Nanobody design against a Sphingomonas DUF6894 domain

This site on the DUF6894 domain-containing protein from Sphingomonas mixes greasy and charged chemistry. A helix and neighbouring strands present aliphatic and aromatic side chains, bordered by acids, histidines and a lysine, so a binder has to cover nonpolar surface without stranding polar groups. All structures and binding outcomes here are computed, not measured.

Target sequence: MIQIVDRQEQLLYEPAMPIFHIHIINQHSDCPDPEGHDLIDLEVARRVAIAGVREFLAHEIVKKGMLDLRGRVNIEDDEGVILASFPFDDAINVVGRAAV

Starting nanobody (VHH) sequence: QVQLQESGGGLVQAGGSLRLSCAASGSTDAIKEMGWYRQAPGKLRELVAAISSGGSIEYADSVKGRFTISRDNAKNTVYLQMNSLKAEDTAVYYCNAEQDFALLRFDYWGQGTQVTVSS

In silico complex, binder last:
């Protein structure tokens, strides 16, 4: 594609939103996100990822009575650069008993 | 989490048929999509067929009209009926299941079953 789009044509396009690839790494396999998501910035991408981990963990508690924190999230740009990385336990705050 | 077990692979002559099965166990109620992928030596893994929980079906162009995906909800099992097999269909076939939680996609994979089509 030619990079010589004039200013009027650029104004006719929607602003390009960044694409964030939110990959899940668990003990059995990687769960890649090859298509990614159009999200306004990294802070939104982190909030979306945290919400998804919380939903997954809650689902497993309801279905199996198990809180399995073995896993992590990698948020990457389109070039594969890791912009954020956090384990599943960063998505929640466990209170009451200390982890054994 | 979801565990997947494939079966039904094997050796078959060109023009023949095979039926693959994939049984899902574990937390299967949140599965949004199940499907079949294949990988031949030296090639990338490619989609063959997928079926959503709502019943939408997708096929790779190379298998349309020859392969049929179906689902038995009572058994949490997905099938791939493979007819008119060609040598180019030779690959390891992997079952896949997706669960979505918010925008996060959790993928689960079986260990694969070999399909070999001979002349």
């Amino acid at each position: 594609m030619i990079q010589i789009v004039d200013r009027q044509e650029q104004l006719l396009y929607e602003p390009a939103m960044p694409i964030f690839h939110i990959h899940i790494i668990n003990q059995h396999s990687d769960c890649p996100d090859p298509e990614g998501h159009d999200l306004i910035d990294l802070e939104v991408a982190r909030r979306v990822a945290i919400a998804g981990v919380r939903e997954f963990l809650a689902h497993e508690i309801v279905k199996k009575g198990m809180l399995d924190l073995r896993g992590r999230v990698n948020i990457e740009d389109d070039e594969g650069v890791i912009l954020a990385s956090f384990p599943f336990d960063d998505a929640i705050n466990v209170v009451g008993r200390a982890a054994v | 989490q979801v565990q997947l077990q494939e079966s039904g692979g094997g050796l078959v002559q060109a023009g023949g048929s095979l039926r693959l099965s994939c049984a899902a166990s574990g937390s299967t109620d949140a599965i949004k999509e199940m499907g079949w992928y294949r990988q031949a030596p030296g090639k990338l893994r490619e989609l063959v067929a997928a079926i959503s929980s709502g019943g939408s079906i997708e096929y790779a162009d190379s298998v349309k009209g020859r392969f049929t995906i179906s689902r038995d909800n009572a058994k949490n099992t997905v099938y791939l009926q493979m007819n008119s097999l060609k040598a180019e269909d030779t690959a390891v076939y992997y079952c896949n299941a997706e669960q979505d939680f918010a925008l996060l996609r959790f993928d689960y994979w079986g260990q694969g079953t070999q399909v070999t089509v001979s002349s």

Numbering is sequential along each chain, not an antibody scheme. Residues belong to the binder unless labelled as the target's. Each variant is built on and compared with the baseline, the best design so far, which is initially the starting nanobody.

D29H + L103F + F106Y is predicted to destabilize the complex severely, and the variant cannot be placed reliably. In the baseline, CDR1 residue D29 forms a salt bridge with target K63, while in CDR3, L103 meets target H37 and V48 and F106 lies against target I24, F56 and F88. Losing the charge or crowding these nonpolar contacts could each be responsible.

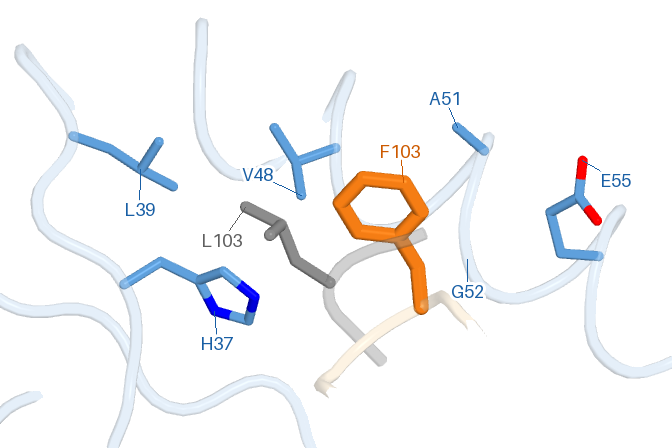
L103F near target H37, V48 and E55, with the old side chain gray, the new one orange and target residues blue. These views use one predicted model apiece and draw its polar contacts as dashes; some don't hold up in repeat predictions, and the text doesn't count them.

With E98R + Q99E + F101Y, predicted affinity decreases sharply and the binding geometry is uncertain. CDR3 residues E98 and Q99 have little contact to lose, but F101 covers target G52, E55, F56 and H59 on the helix. An added hydroxyl may fit poorly there, or a new acid at 99 may be repelled by target carboxylates.

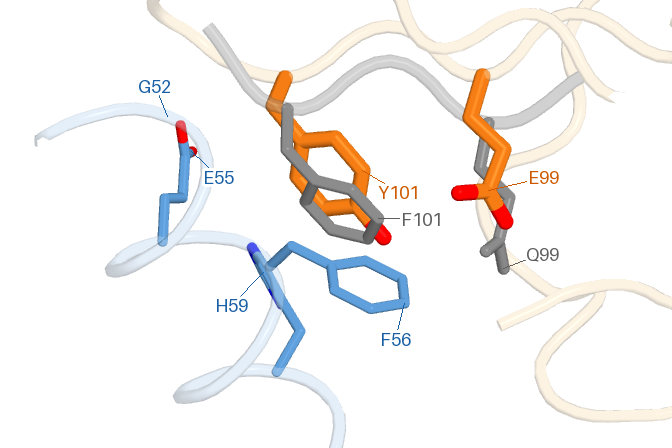
F101Y and Q99E with target G52, E55, F56 and H59.

For G26S + A30G + F106M, the predicted effect is strongly negative, with no dependable pose. In CDR1, G26 only grazes target K64 and A30 rests against target H59. Moving a glycine may alter that loop's shape, and methionine removes the ring at 106, but these effects cannot be separated.

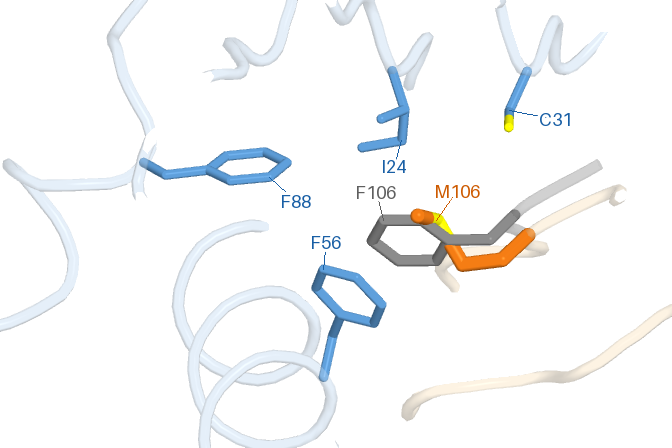
F106M beside target I24, C31, F56 and F88.

Computed binding goes down steeply with D29N + L104S + R105H, and the pose is unresolved. CDR3 residue L104 normally nestles between strand and helix, among target I22, I24, A49, G52 and V53, whereas its neighbour R105 hardly reaches the target. Small, polar serine probably leaves that hydrophobic surface uncovered, and asparagine cannot retain the salt bridge to target K63.

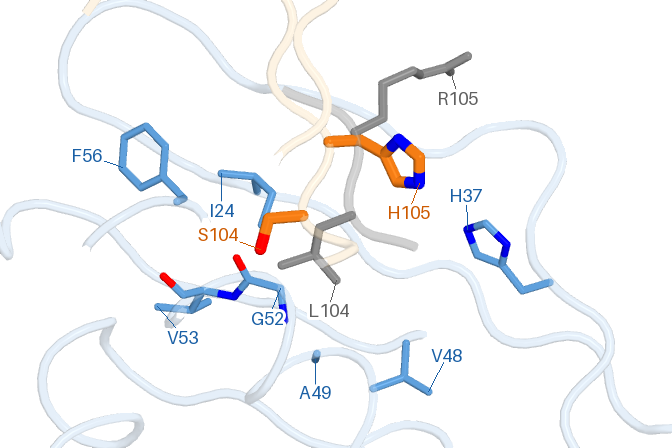
L104S and R105H, overlaid on the baseline pose, near target I24, H37, G52 and V53.

K32R + A102G + D107Y is predicted to stabilize the complex and becomes the baseline. At 107 in CDR3, aspartate touches only target C31; tyrosine also reaches target P32 and makes a backbone hydrogen bond to target S29. G102 preserves the backbone hydrogen bond to target E55, and CDR1 position 32 still has no lasting contact. Exchanging an acid for a ring beside an acidic loop plausibly helps, although A30 loses target H59 and F101 loses target G52.

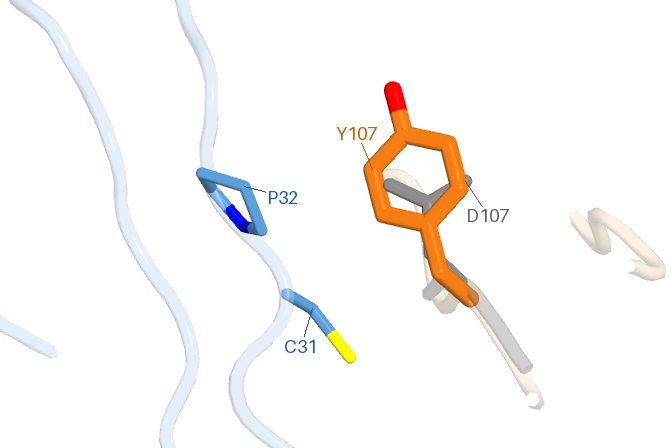
D107Y next to target C31 and P32.

Predicted binding is improved by T28V + E33R + F106M, which is also carried forward. M106 keeps target I24 and F56 and trades target F88 for C31, while CDR1 positions 28 and 33 make no steady contact before or after. Framework residue Q1 leaves target F56 for N26, H28 and S29, and L103 loses target H37. Methionine is evidently tolerated in this background, and E33R may suit the target's acids at a distance.

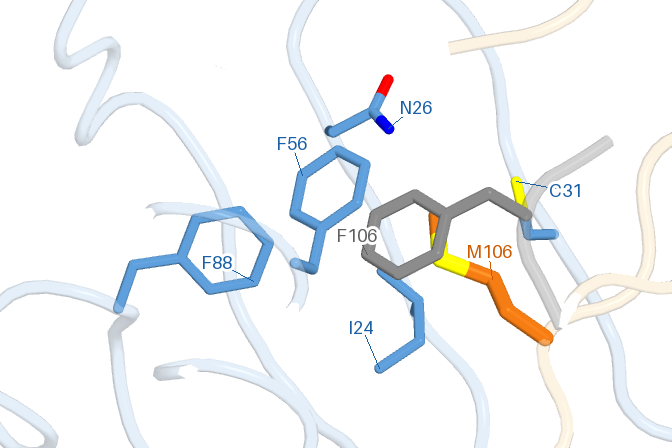
F106M among target I24, N26, C31, F56 and F88.

Q99N + F101H + L104M makes predicted affinity decrease greatly, and the nanobody adopts a different pose. N99 loses a faint contact with target H59, H101 holds none of phenylalanine's helix contacts, and M104 meets target R46 and F86 instead of I22 and G52. A smaller, more polar ring at 101 may be too weak an anchor.

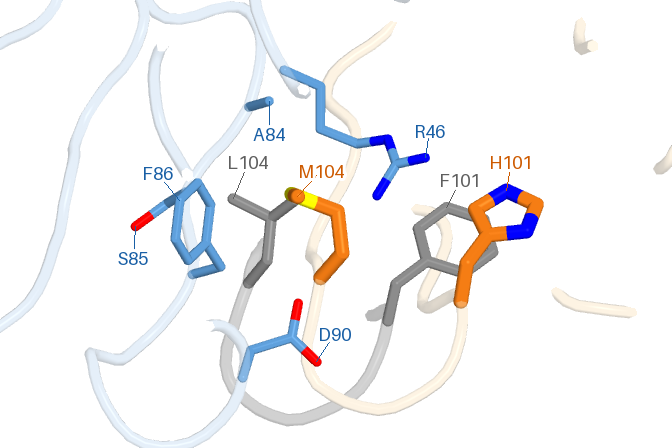
L104M and F101H, with the baseline binder overlaid on the variant's pose, near target R46, F86 and D90.

The predicted effect of S27E + F101R + Y107H is heavily negative, leaving no trustworthy model of the complex. CDR1 residue S27 skims target H59, E60 and K63, so glutamate could meet a like charge. Arginine replaces the ring on the helix, and histidine offers less surface to target D33, P34 and E35, against which Y107 lies in this baseline.

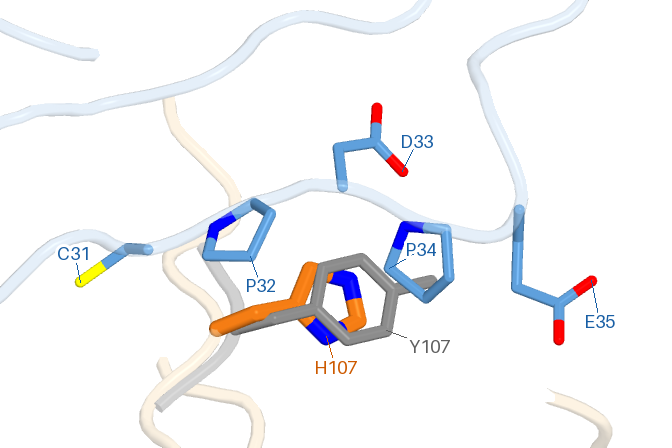
Y107H, overlaid on the baseline pose, along target C31 to E35.

D29G + L104F + R105K sends computed binding far down. Glycine gives up the salt bridge to target K63 and the hydrogen bond to target H59, and K105 loses arginine's backbone hydrogen bond to target H37. F104 retains target I22 and G52 and adds I24, but F101 slips off target G52. Extra hydrophobic bulk apparently does not make up for the lost polar links.

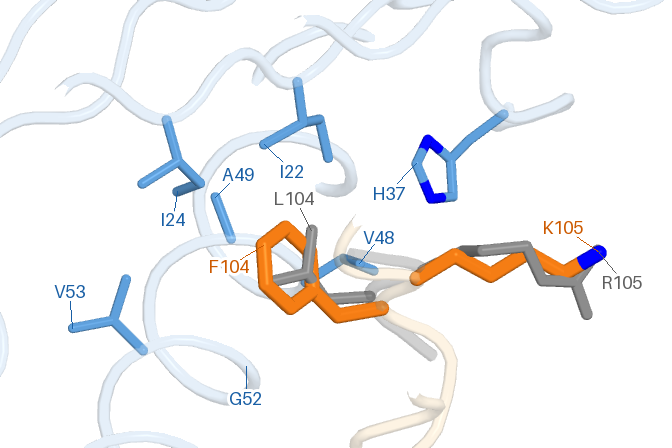
L104F and R105K with target I22, I24, H37 and G52.

Under F101K + L104S + Y107R, predicted binding is drastically reduced and no pose is well supported. The replaced side chains cover the target's helix, the surface around its I22, and its loop at P34. All become polar or charged, which suggests that positive charge near the target's acids is no substitute for nonpolar contact.

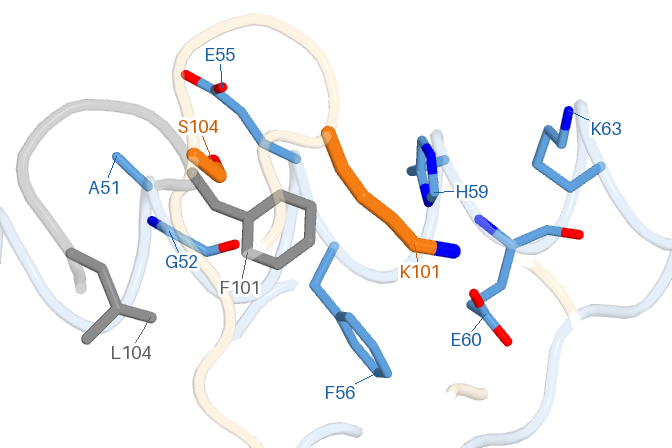
L104S and F101K, overlaid on the baseline pose, beside target G52, E55, F56 and H59.

S27T + L104M + Y107K is predicted to destabilize the complex substantially. T27 gains a hydrogen bond to target E60, and M104 stays hydrophobically engaged, now with target I24, G52 and V53. However, K107 only brushes the loop that tyrosine covers, and framework Y37 loses target P34. Weaker cover of this loop may outweigh the gains.

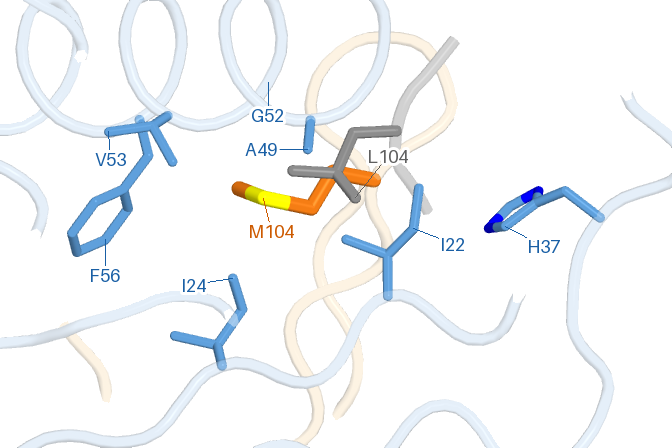
L104M amid target I22, I24, G52, V53 and F56.

Predicted affinity decreases markedly for Q99L + G102A + Y107N. L99 has no stable partner, while A102 keeps the backbone hydrogen bond to target E55 and adds contact with target A51. N107 only skims the target loop, and Y37 again loses target P34, although R105 gains a salt bridge to target E35. The recurring pattern suggests that tyrosine at 107 helps seat the framework.

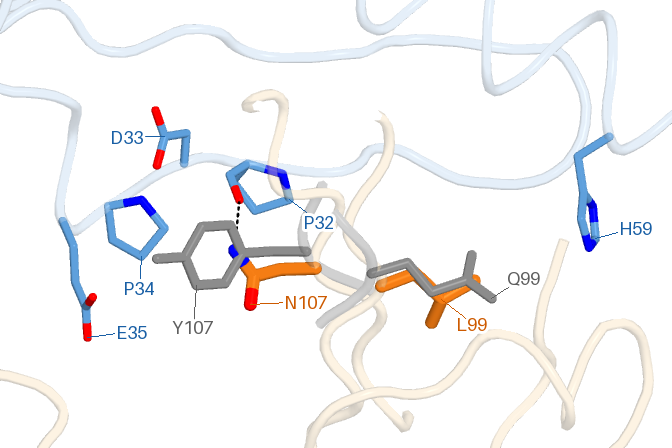
Y107N and Q99L with target P32 to E35 and H59.

F101P + G102P + L103M has a large negative predicted effect, with the nanobody's placement in doubt. In the baseline this stretch follows the helix from target V48, beside L103, to target H59, beside F101. Consecutive prolines remove the ring, restrict the backbone and eliminate the amide hydrogen at 102, probably breaking the bond to target E55.

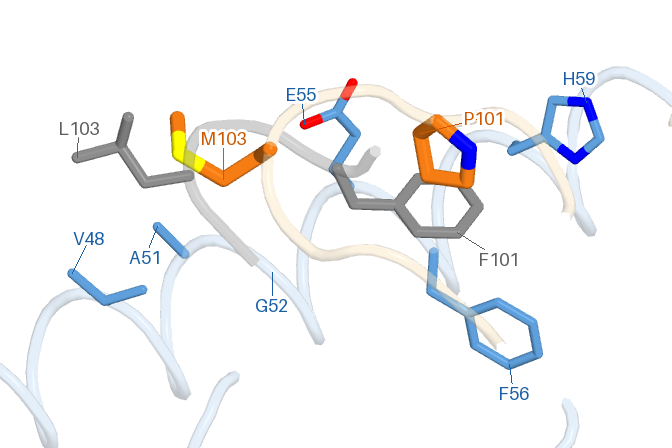
F101P and L103M along target V48, G52, E55, F56 and H59.

Computed binding also goes down a long way with D29Y + F101N + R105S, which yields no credible pose. Tyrosine cannot form the salt bridge to target K63, and asparagine offers the helix little hydrophobic surface. The bond from 105 to target H37 uses the backbone, so serine's effect is harder to infer.

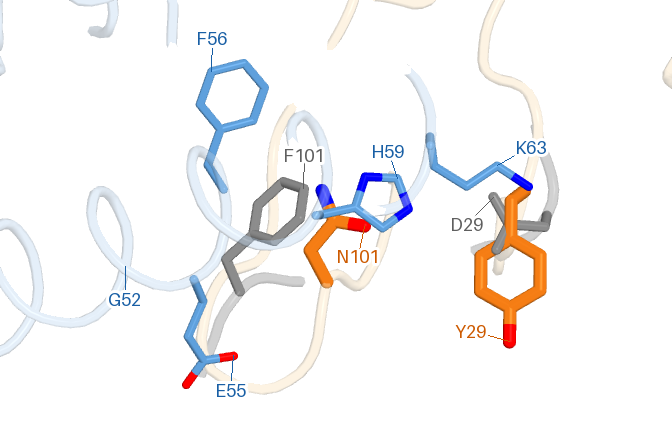
F101N and D29Y, overlaid on the baseline pose, near target F56, H59 and K63.

With L103N + M106Y + Y107S, predicted binding is much reduced and the pose shifts. N103 retains only a light touch on target V48, as S107 does on target E35. Y106 hydrogen-bonds to the backbone of target I22 and reaches target P32 and D33, but leaves target F56. That new bond seemingly cannot offset the thinner nonpolar cover on either side.

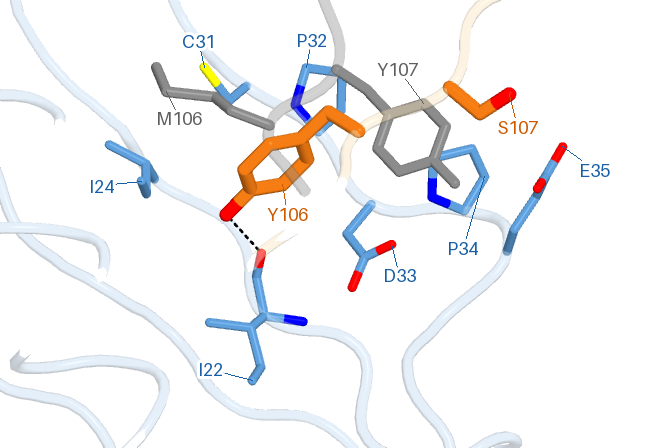
M106Y and Y107S with target I22, I24 and C31 to E35.

A30R + G54D + E98R increases predicted affinity and gives a new baseline. R30 lies against target H59, where alanine has no steady contact, and R105 gains contact with target H37; D29 loses some close contact with target K63 but keeps the salt bridge. Positions 54, in CDR2, and 98 have no lasting partner before or after. Arginine's reach and a more positive net charge may both help, though E98R also appears in an unfavorable variant above.

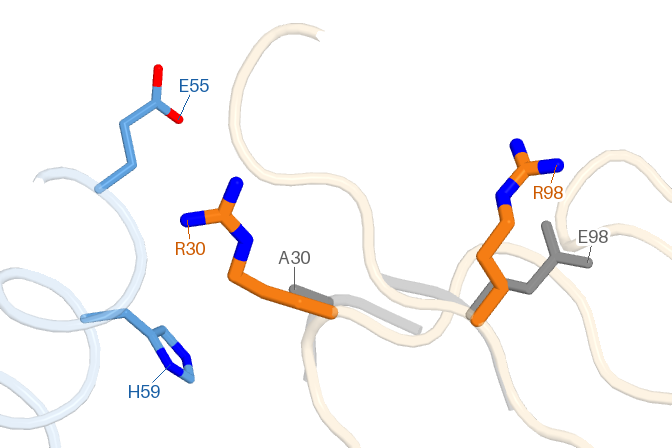
A30R and E98R near target E55 and H59.

R30H + F101I + L104Q is predicted to destabilize the complex considerably. H30 loses target H59, I101 keeps target F56 and H59 but not G52 or E55, and Q104 leaves target I22 and places a polar amide near target I24 and F56. R98 gains a salt bridge to target E35, while Y37 loses its hydrogen bond there. Poorer coverage of the helix and strand is a plausible cause.

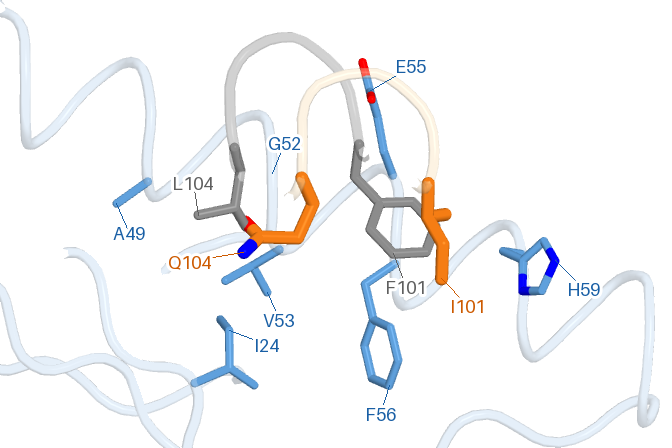
L104Q and F101I with target I24, G52, E55, F56 and H59.

The best design overall is the A30R + G54D + E98R variant, which also carries K32R + A102G + D107Y and T28V + E33R + F106M. Its predicted binding is greatly improved over the start, and its interface is modelled with confidence.

Final sequence: QVQLQESGGGLVQAGGSLRLSCAASGSVDRIRRMGWYRQAPGKLRELVAAISSDGSIEYADSVKGRFTISRDNAKNTVYLQMNSLKAEDTAVYYCNARQDFGLLRMYYWGQGTQVTVSS

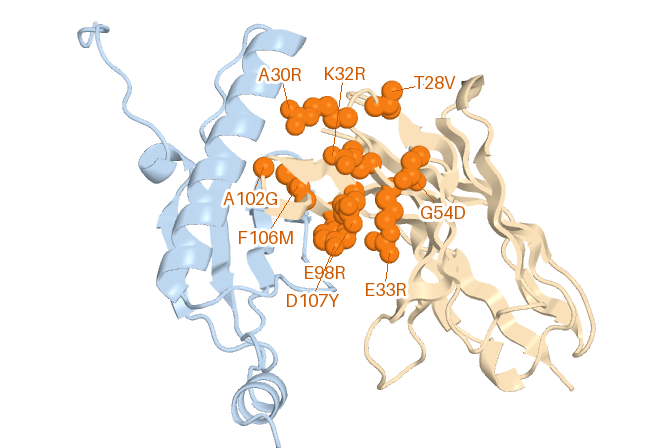
The whole final complex, with the target pale blue, the binder pale orange and side chains that differ from the start as orange spheres.

For this target, the predictions favor a largely hydrophobic CDR3 spanning helix, strand and loop. They prefer phenylalanine at 101 across target G52, E55, F56 and H59, leucine at 103 by target V48, and leucine at 104 by target I22 and G52. Methionine suits 106, against target I24, C31 and F56, and tyrosine suits 107, against target D33 to E35. Framework Y37 and W109 complete the cover of target P34, while the backbones of G102 and R105 bond to target E55 and H37.

At the rim, the predictions favor D29 paired with target K63, R33 paired with target E35, and R30 against target H59. They disfavor variants that remove the acid at 29, put prolines at 101 and 102, or replace F101, L104 or Y107, whether with polar groups or, at 101 and 104, other hydrophobic shapes. Because replacements always come in groups, these preferences are inferred from recurring patterns and are not established for any single position.